The target is an Acinetobacter protein containing a PadR N-terminal domain, a fold typical of DNA-binding transcription regulators. Its binding site combines a largely nonpolar helical surface with a rim of polar and charged residues on neighbouring loops and strands.

Target sequence: MQSRKTQRQRGFGHGGLRLVVLHFLSQQPRHGYELIKVIGELTKDLYRPSPGVLYPLLAELEQKQLIKQCPAEGDGRKQCYQLTAAGRQRYQEEELQIEQLLQHVLRWTKYPKLVVQAIEDFRYELHDHLSQHALDDEQAQKFVLILKQTLEQVKQL

Starting design, a 69-residue minibinder: REEARREAEDEARDMIDFLEENLGSLSDNMLDNAEDFLEEHLEYVSDRELAKMMSDAIDEIKRERKRRQ

Folding the sequences together gives this model.
């Protein structure tokens, strides 16, 4: 965990994390630490948001009046959040995008973590390289060929 | 068990770092949520220094809440 403090966090990104939080709050009210837990469970621990990532998002949703504090229940001191009416409307408007994101996550949890991590690292490193070097048409065709050859080698395992 | 303990300690340290930079800007609800976070995690922490830091952070949240009254 700490060894990645200076690296880009994989996971959903800010927009994707918002969709996942809306999903879990649509099911039931939840505390911030519970959201960390259920997101980790959803992704089979491929991604667990840190408090420093999650809490600014919760504060944003609260300021936009999409979530609110739950009423206290009996002797509880736990501070749950729940969707407001506006938050539930936003959830409904984004329900298709949320379903697509969850299906994407489900596909990745079927693979070994080592493989998923390698693919994500490859994607990030490749994007970083391409952002610094534009490919012309000939280079793009060569790039595609390299990927096809790599895939052929993977299939021989 | 040991993996869960380490995970809880890492999350607690991250929360403490977050509070050190953001305490004054958090709403009362977010402060209460952060306090509950630390209290929930404290039960899983065995590092005495970290437990002290978590208790100090909880006290600071309570003082900030009192200042706002």
């Amino acid at each position: 965990m700490q060894s990645r403090k200076t690296q880009r966090q994989r996971g959903f990104g800010h927009g994707g994390l918002r969709l996942v939080v809306l999903h879990f709050l649509s099911q039931q009210p939840r505390h911030g630490y519970e959201l960390i837990k259920v997101i980790g469970e959803l992704t089979k621990d491929l991604y667990r948001p840190s408090p420093g990532v999650l809490y600014p998002l919760l504060a944003e949703l609260e300021q936009k009046q999409l979530i609110k504090q739950c009423p206290a229940e009996g002797d509880g001191r736990k501070q749950c959040y729940q969707l407001t009416a506006a938050g539930r409307q936003r959830y409904q408007e984004e329900e298709l995008q949320i379903e697509q994101l969850l299906q994407h996550v489900l596909r990745w949890t079927k693979y070994p973590k080592l493989v998923v991590q390698a693919i994500e690292d490859f994607r990030y490193e490749l994007h970083d390289h391409l952002s610094q070097h534009a490919l012309d048409d000939e280079q793009a065709q060569k790039f595609v060929l390299i990927l096809k050859q790599t895939l052929e080698q993977v299939k021989q395992l | 068990r040991e993996e869960a303990r380490r995970e809880a300690e890492d999350e607690a340290r991250d929360m403490i770092d977050f509070l050190e930079e953001n305490l004054g800007s958090l709403s009362d609800n977010m402060l209460d949520n952060a306090e509950d976070f630390l209290e929930e995690h404290l039960e899983y922490v065995s590092d005495r220094e970290l437990a002290k830091m978590m208790s100090d952070a909880i006290d600071e949240i309570k003082r900030e809440r009192k200042r706002r009254q």

In the starting model, the binder's first helix ran past the target's Arg48, Pro51, Gly52 and Pro56. Its second helix lay against the target's Tyr33, Gln79 and Tyr81, and both helices met the target's Tyr55. All structures here were computed, and each edit's effect was inferred from a model's assessment of the interface, not measured.

## Variant 1: E7R

With E7R, predicted affinity rose. In the binder's first helix, Glu7 had formed a salt bridge with the target's Arg48 but also sat near the like-charged Asp45. Arg7 still packed against Arg48, now with a like charge of its own. Relief of the repulsion from Asp45 may have outweighed the lost bridge. This variant became the running best.

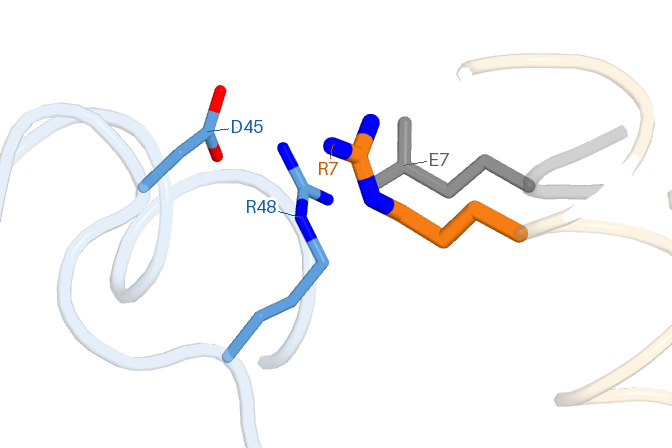
E7R is shown near Asp45 and Arg48, with the old side chain gray, the new one orange and target residues blue. Only one of the repeated predictions is pictured each time, with dashes for its possible hydrogen bonds; the description keeps to bonds found in a majority of the models.

## Variant 2: E11D

E11D left predicted affinity about level. In the running best, Glu11 of the first helix rested against the target's Pro51. The shorter Asp11 kept that contact and added a salt bridge to Arg48. Exposed charge pairs compete with water, which may explain the lack of gain. The edit was not kept.

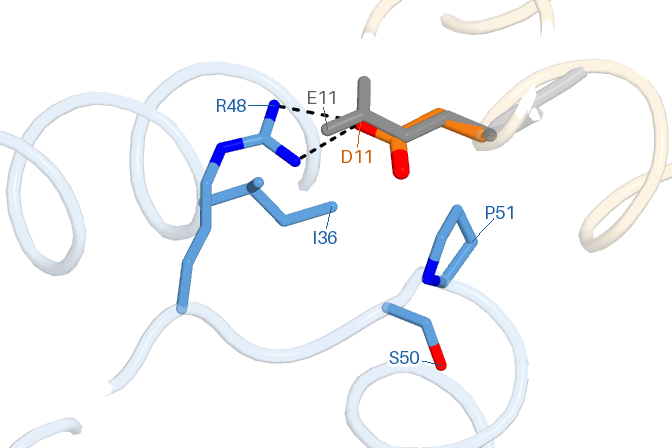
E11D is shown with the target's Ile36, Arg48, Ser50 and Pro51.

## Variant 3: F18Y

F18Y came out behind in the prediction. Either ring, projecting from the first helix, covered the target's Gly52, Tyr55 and Pro56, and the added hydroxyl found no hydrogen-bond partner on the target. Elsewhere, the binder's Asn33 lost a backbone hydrogen bond to the target's His31, so the cost may have been indirect. Phe18 stayed.

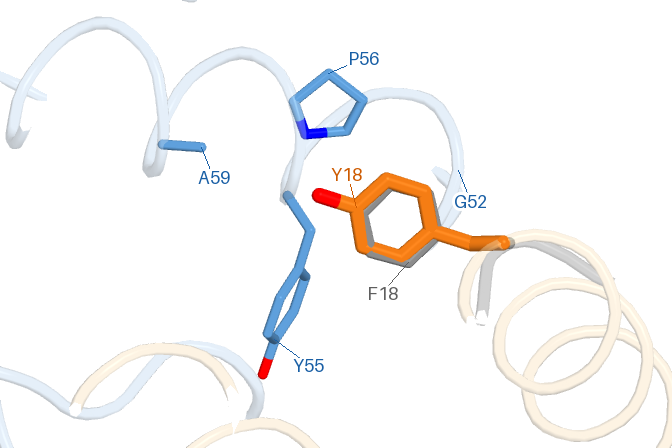
F18Y is shown with the target's Gly52, Tyr55, Pro56 and Ala59.

## Variant 4: E11D+M15L

E11D+M15L was predicted to bind far worse and was discarded. Asp11 again paired with the target's Arg48, while Leu15, a turn along the helix, met Pro51 and Tyr55 as methionine had. The binder's Asn29 gained contact with the target's Gln79 but lost hydrogen bonds to Glu62 and Gln69, and the binder's Asp14 left Pro51. Since E11D alone had been neutral, the leucine or the combination was probably responsible.

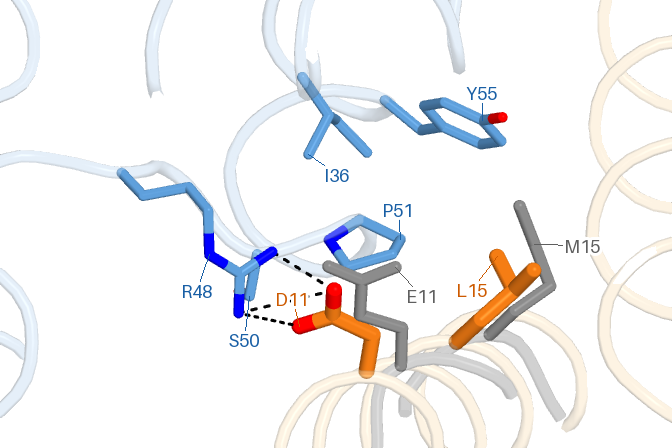
E11D+M15L is shown with the target's Arg48, Pro51 and Tyr55.

## Variant 5: N33I

N33I ranked far worse, and the model could no longer place the binder reliably. From the second helix, Asn33 had hydrogen-bonded to the target's His31 and Tyr55 and to the backbone of Gly32 and Gln79. An amide can both donate and accept hydrogen bonds, whereas isoleucine's side chain does neither and probably left those partners unsatisfied. Asn33 was retained.

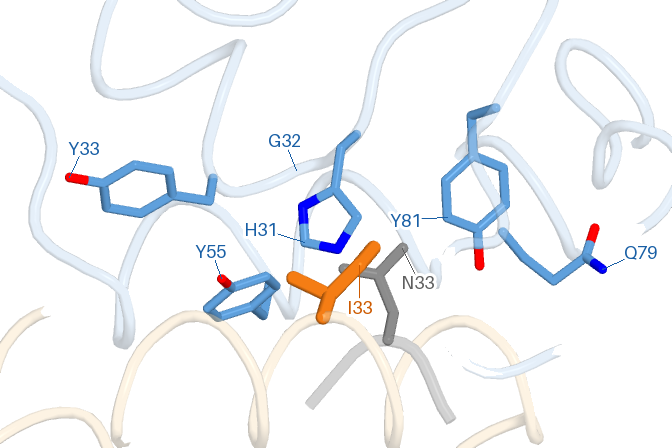
N33I is shown with the target's His31, Gly32, Tyr55, Gln79 and Tyr81.

## Variant 6: M15N

Predicted affinity fell steeply with M15N, and no dependable complex emerged. The binder's Met15 had lain against the rings of the target's Pro51 and Tyr55. A short polar amide would probably cover them poorly while paying to shed its water. The edit was dropped.

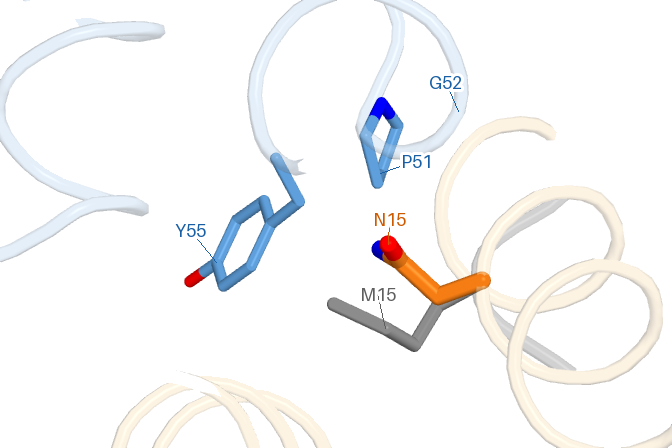
M15N, laid onto the earlier design's pose, is shown with the target's Pro51, Gly52 and Tyr55.

## Variant 7: S27T

S27T underperformed badly in silico, leaving the binding mode uncertain. Ser27, in the loop before the binder's second helix, had hydrogen-bonded to the target's Glu62. Threonine also has a hydroxyl, so that contact alone does not explain the result, though the extra methyl may have disturbed the loop. Serine stayed.

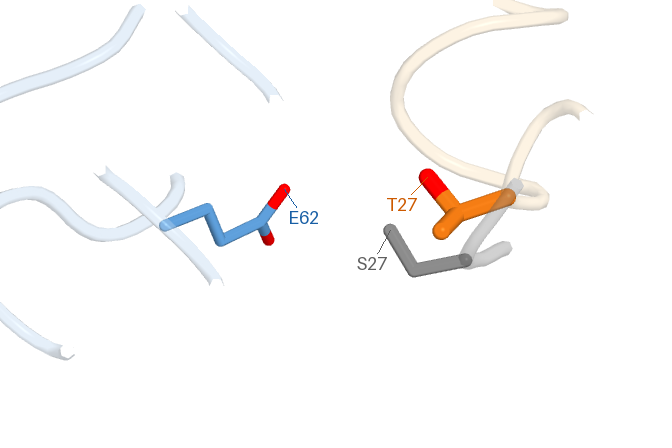
S27T is shown beside the target's Glu62.

## Variant 8: M15L+M30L+F37M+S46E

M15L+M30L+F37M+S46E came out ahead in the prediction and became the running best. Leu15 preserved the packing on the target's Pro51 and Tyr55. In the second helix, Leu30 kept methionine's contacts with Tyr55, Leu58 and Ala59 but not Tyr81. Met37 stayed on Tyr33 and Pro51, giving up phenylalanine's reach to Ile36 and Tyr55. Loop position 46 had no lasting target contact before or after.

The binder's Glu11 also gained packing and a hydrogen bond with the target's Tyr33, perhaps because the slimmer Met37 made room. No single edit could be credited. The binder's Asp14 and Asn29 lost the same contacts as in variant 4, so those losses alone did not explain that earlier fall.

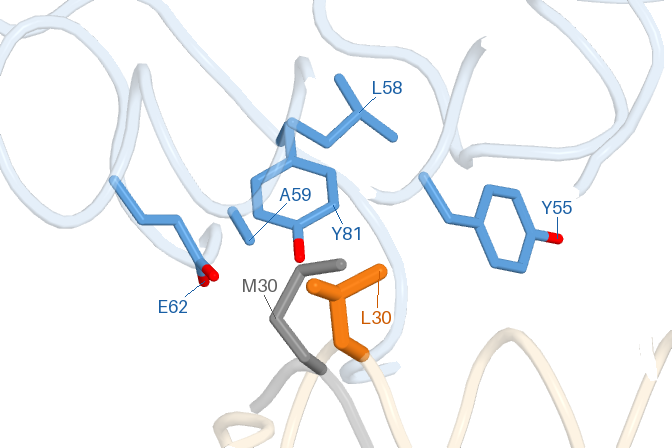
M30L is shown with the target's Tyr55, Leu58, Ala59, Glu62 and Tyr81.

## Variant 9: F18L+D36L

F18L+D36L outperformed the running best in silico and replaced it. Leu18 covered the target's Tyr55 and Pro56 as phenylalanine had. In the second helix, Leu36 gave up aspartate's hydrogen bond to the target's Gln79 but packed against both Gln79 and His31.

Nearby, the binder's Asn29 gained a hydrogen bond to Tyr81, its Leu30 reached Glu62, and its Asn33 settled against Tyr55. Leucine favors helices and buries more cheaply than aspartate, which may have helped seat the second helix, but the two edits' shares were not separated.

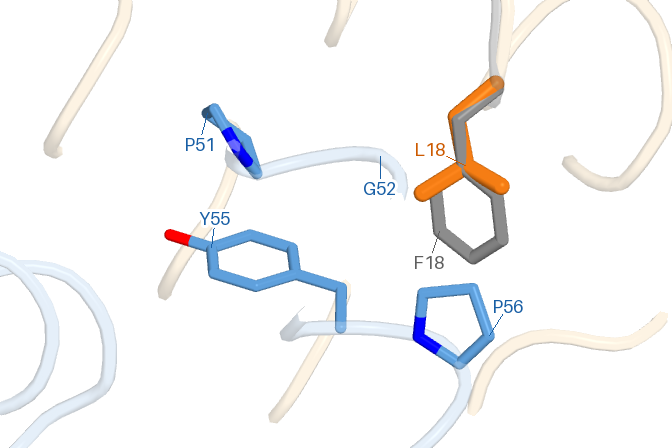
F18L is shown with the target's Pro51, Gly52, Tyr55 and Pro56.

## Variant 10: S27Y+L30K

S27Y+L30K fell far behind in the prediction, with no trustworthy placement, and was rejected. Tyrosine replaced the small serine that bonded to the target's Glu62. Lysine put a charge where Leu30 had nestled among the target's Tyr55, Leu58, Ala59 and Tyr81. Either change could plausibly have disrupted the fit.

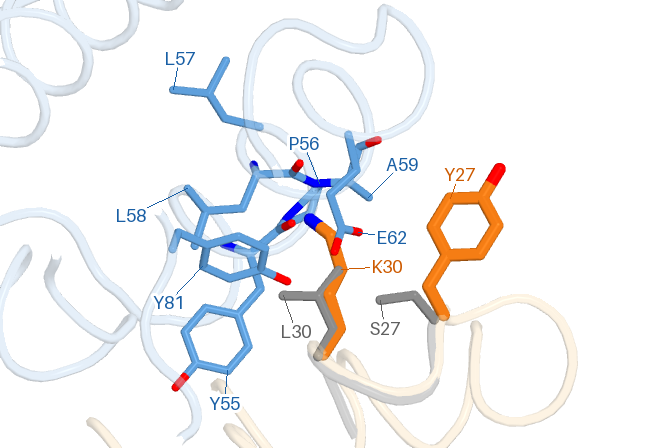
S27Y+L30K, laid onto the earlier design's pose, is shown with the target's Tyr55, Leu58, Ala59, Glu62 and Tyr81.

## Variant 11: E11R+S27A+L30N+N33Y

For E11R+S27A+L30N+N33Y, predicted affinity dropped sharply and the complex was poorly defined. Arg11 reversed a charge that now paired with the target's Arg48, and Ala27 lacked the hydroxyl for Glu62. Asn30 made a hydrophobic contact polar, while Tyr33 on the binder replaced the amide bonded to the target's backbone. The blame could not be divided, and none was kept.

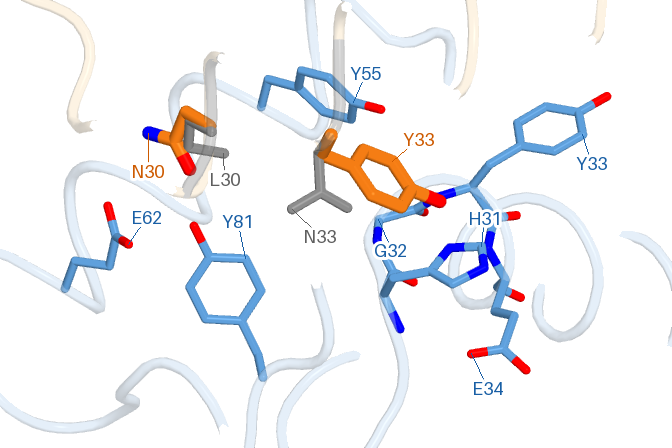
N33Y and L30N, laid onto the earlier design's pose, are shown with the target's His31, Gly32, Tyr55, Glu62 and Tyr81.

## Variant 12: L18Y

L18Y ranked about the same as the running best. Tyr18 kept leucine's contacts with the target's Tyr55 and Pro56 and extended to Gly52. The binder's Asp14 regained Pro51 and its Asn33 gained a backbone hydrogen bond to Tyr55, but its Asn29 lost the bond to Tyr81. Together with variant 3, this suggested that tyrosine fitted here without offering an advantage. Leu18 stayed.

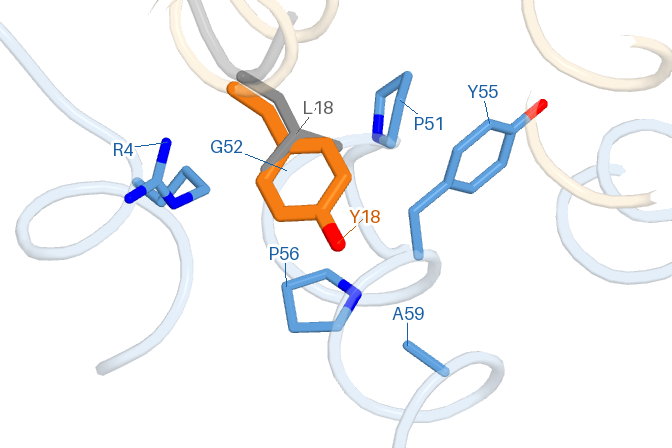
L18Y is shown with the target's Gly52, Tyr55 and Pro56.

## Variant 13: E11D+R13H+D14A+L30K

E11D+R13H+D14A+L30K was predicted to bind much worse, and in a different orientation. Ala14 lacked the carboxylate that had hydrogen-bonded to the target's Ser50 and the backbone of Gly52, and only grazed His31 and Tyr33. Lys30 had no steady contact where leucine had packed. Asp11 shifted to the target's Gly32, Tyr33 and Tyr55, while His13 met Arg77, unlike the uninvolved Arg13. These new contacts apparently could not replace the old anchors, and the variant was set aside.

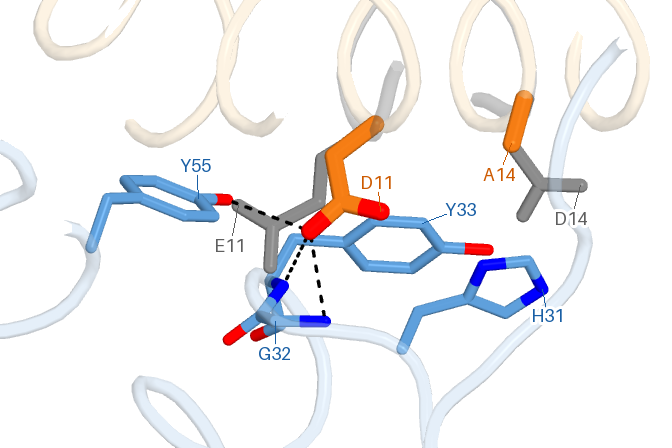
E11D and D14A are shown with the target's His31, Gly32, Tyr33 and Tyr55, with the old binder laid onto the new pose.

## Variant 14: R13K+D14N+D17E+S27P

R13K+D14N+D17E+S27P ranked far worse, without a credible docked structure. Positions 13 and 17 of the first helix had made no consistent target contact, and their edits preserved charge. Likelier causes were Asn14, which neutralized the group bonded to the target's Ser50 and Gly52, and Pro27, which had no hydroxyl for Glu62. Neither was isolated, and the running best stood.

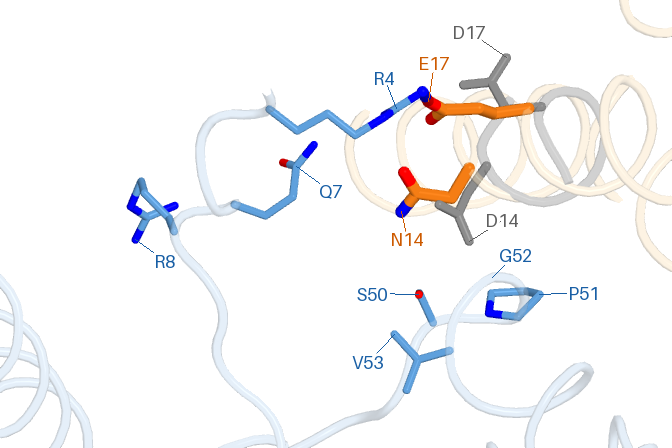
D14N and D17E are shown with the target's Arg4, Arg8, Ser50, Pro51 and Gly52.

## Variant 15: L30I

L30I lowered predicted affinity. Ile30 still touched the target's Leu58, Ala59 and Tyr81 but lost Tyr55 and Glu62, and the binder's Asn33 also came away from Tyr55. Isoleucine branches closer to the backbone than leucine, so shape appeared to matter as well as hydrophobicity. Leu30 was retained.

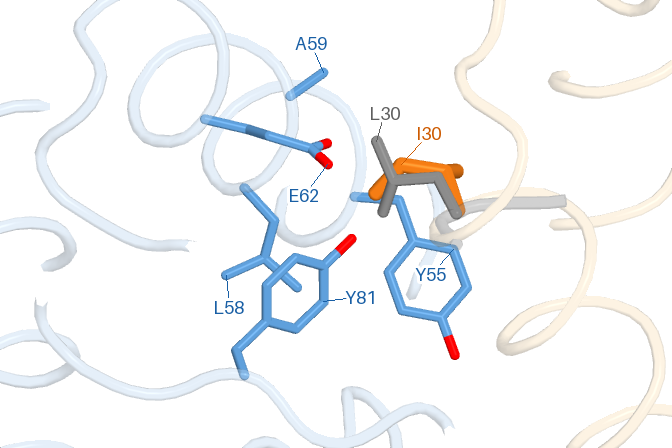
L30I is shown with the target's Tyr55, Leu58, Ala59, Glu62 and Tyr81.

## Variant 16: N29H

N29H underperformed in silico and was not adopted. At the start of the second helix, His29 kept asparagine's packing on the target's Gln69, Gln79 and Tyr81. It traded the Tyr81 hydrogen bond for bonds to the backbone of Lys78, Gln79 and Cys80. However, the binder's Leu30 lost contact with Glu62 and its Glu11 stopped packing on Tyr33, suggesting that the new bonds came at a cost to the wider fit.

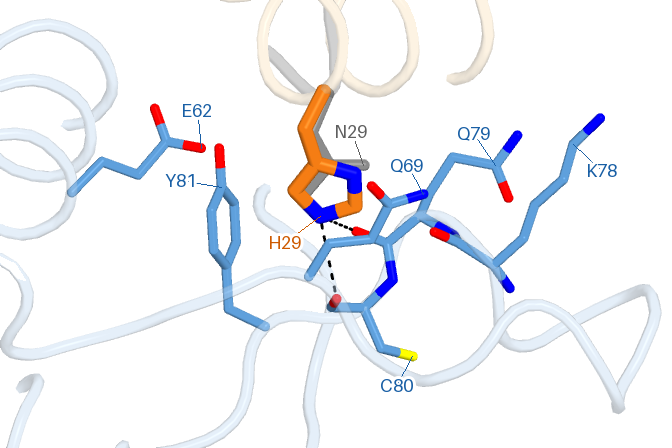
N29H is shown with the target's Gln69, Lys78, Gln79, Cys80 and Tyr81.

## Variant 17: L18Y+N29S

L18Y+N29S was predicted to bind worse, so the running best remained. Tyr18 again reached the target's Gly52. Ser29 hydrogen-bonded to Glu62 and Tyr81 but lost asparagine's contact with Gln79. Despite new backbone hydrogen bonds elsewhere, the binder's Glu11 left Tyr33 and its Leu30 left Glu62. Because L18Y alone had been neutral, the serine or the pairing was the likely cause.

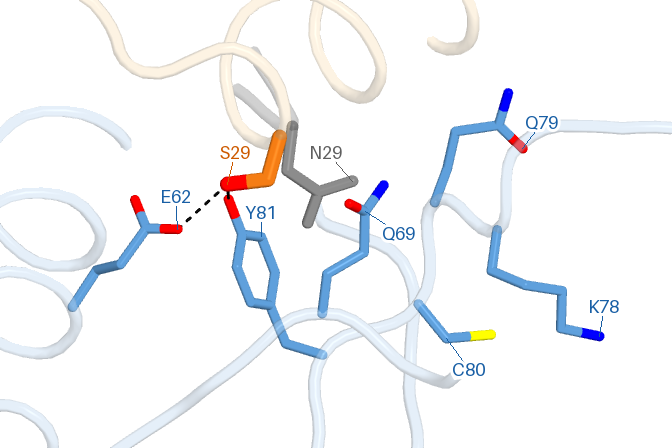
N29S is shown with the target's Glu62, Gln69, Gln79 and Tyr81.

## Variant 18: R7T+L15M+L18M+A34N

R7T+L15M+L18M+A34N came out far behind in the prediction, with the binder's position unresolved. Thr7 removed the salt bridge that Arg7 by now made with the target's Asp45. Flexible methionines replaced the leucines on Pro51, Tyr55 and Pro56, although Met15 had served in earlier designs. Asn34 put a larger, polar group where alanine had just brushed Tyr55. The cause remained unclear, and all were discarded.

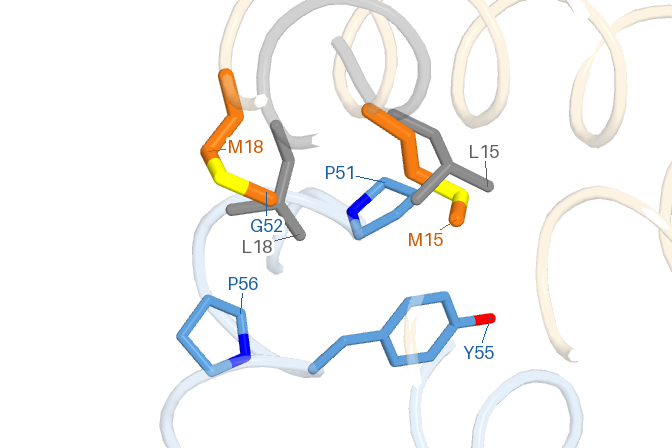
L18M and L15M are shown with the target's Pro51, Gly52, Tyr55 and Pro56.

## Variant 19: E11R+R13M+N33V+L36Y

With E11R+R13M+N33V+L36Y, predicted affinity fell heavily and no reliable arrangement was found. Arg11 risked repelling the target's Arg48, and Val33 could not make asparagine's hydrogen bonds to Gly32 and Gln79. Tyr36 added bulk where leucine had met His31 and Gln79, while position 13 had been outside the interface. The result echoed N33I without isolating any edit, and the variant was rejected.

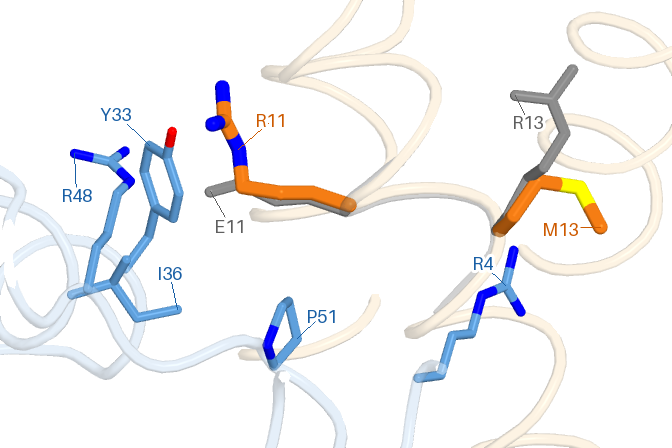
E11R and R13M, laid onto the earlier design's pose, are shown with the target's Tyr33, Arg48 and Pro51.

## The resulting design

The overall best was variant 9, carrying E7R+M15L+F18L+M30L+D36L+F37M+S46E. It was predicted to bind far better than the starting design, with a confidently modelled interface.

Final sequence: REEARRRAEDEARDLIDLLEENLGSLSDNLLDNAELMLEEHLEYVEDRELAKMMSDAIDEIKRERKRRQ

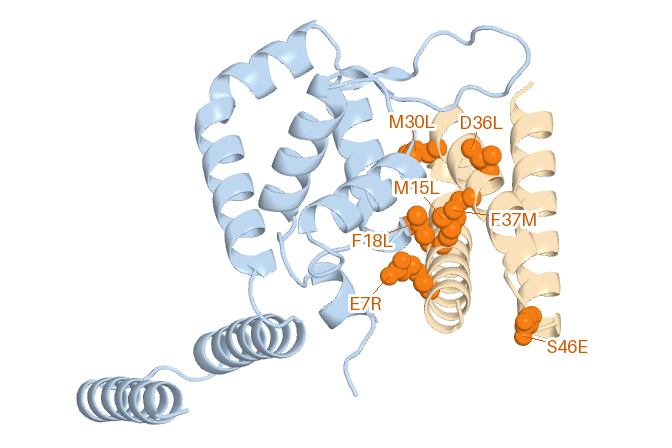
The final complex is shown with the target pale blue, the binder pale orange and the side chains that differ from the start as orange spheres.

## What this target wants

The predictions favor a hydrophobic core around the target's Tyr55. Binder leucines at 15 and 18 covered the stretch from Pro51 to Pro56, and Leu30 fitted against Leu58, Ala59 and Tyr81. The binder's Met37, on Tyr33 and Pro51, and Leu36, on His31 and Gln79, extended the packing. Each of these arrived with other edits, so the support is for the set.

Around that core, the predictions favor small, precisely placed polar groups on the binder: Ser27 for the target's Glu62, Asn33 for the backbone of Gly32 and Gln79, and Asn29 for Tyr81. They also favor arginine at 7 near the target's Asp45 and, on less direct evidence, an acid at 11 near Arg48 and Asp14 facing Ser50 and Gly52.

They argue against a polar residue at binder position 15, isoleucine at 30, and replacing Ser27, Asn29 or Asn33, even with chemically similar residues in the case of the first two. Polar or charged residues at 30 and arginine at 11 appeared only in combinations that ranked far worse. Extra hydrogen bonds or salt bridges did not by themselves raise predicted affinity, so each is best judged by what happens to the rest of the interface.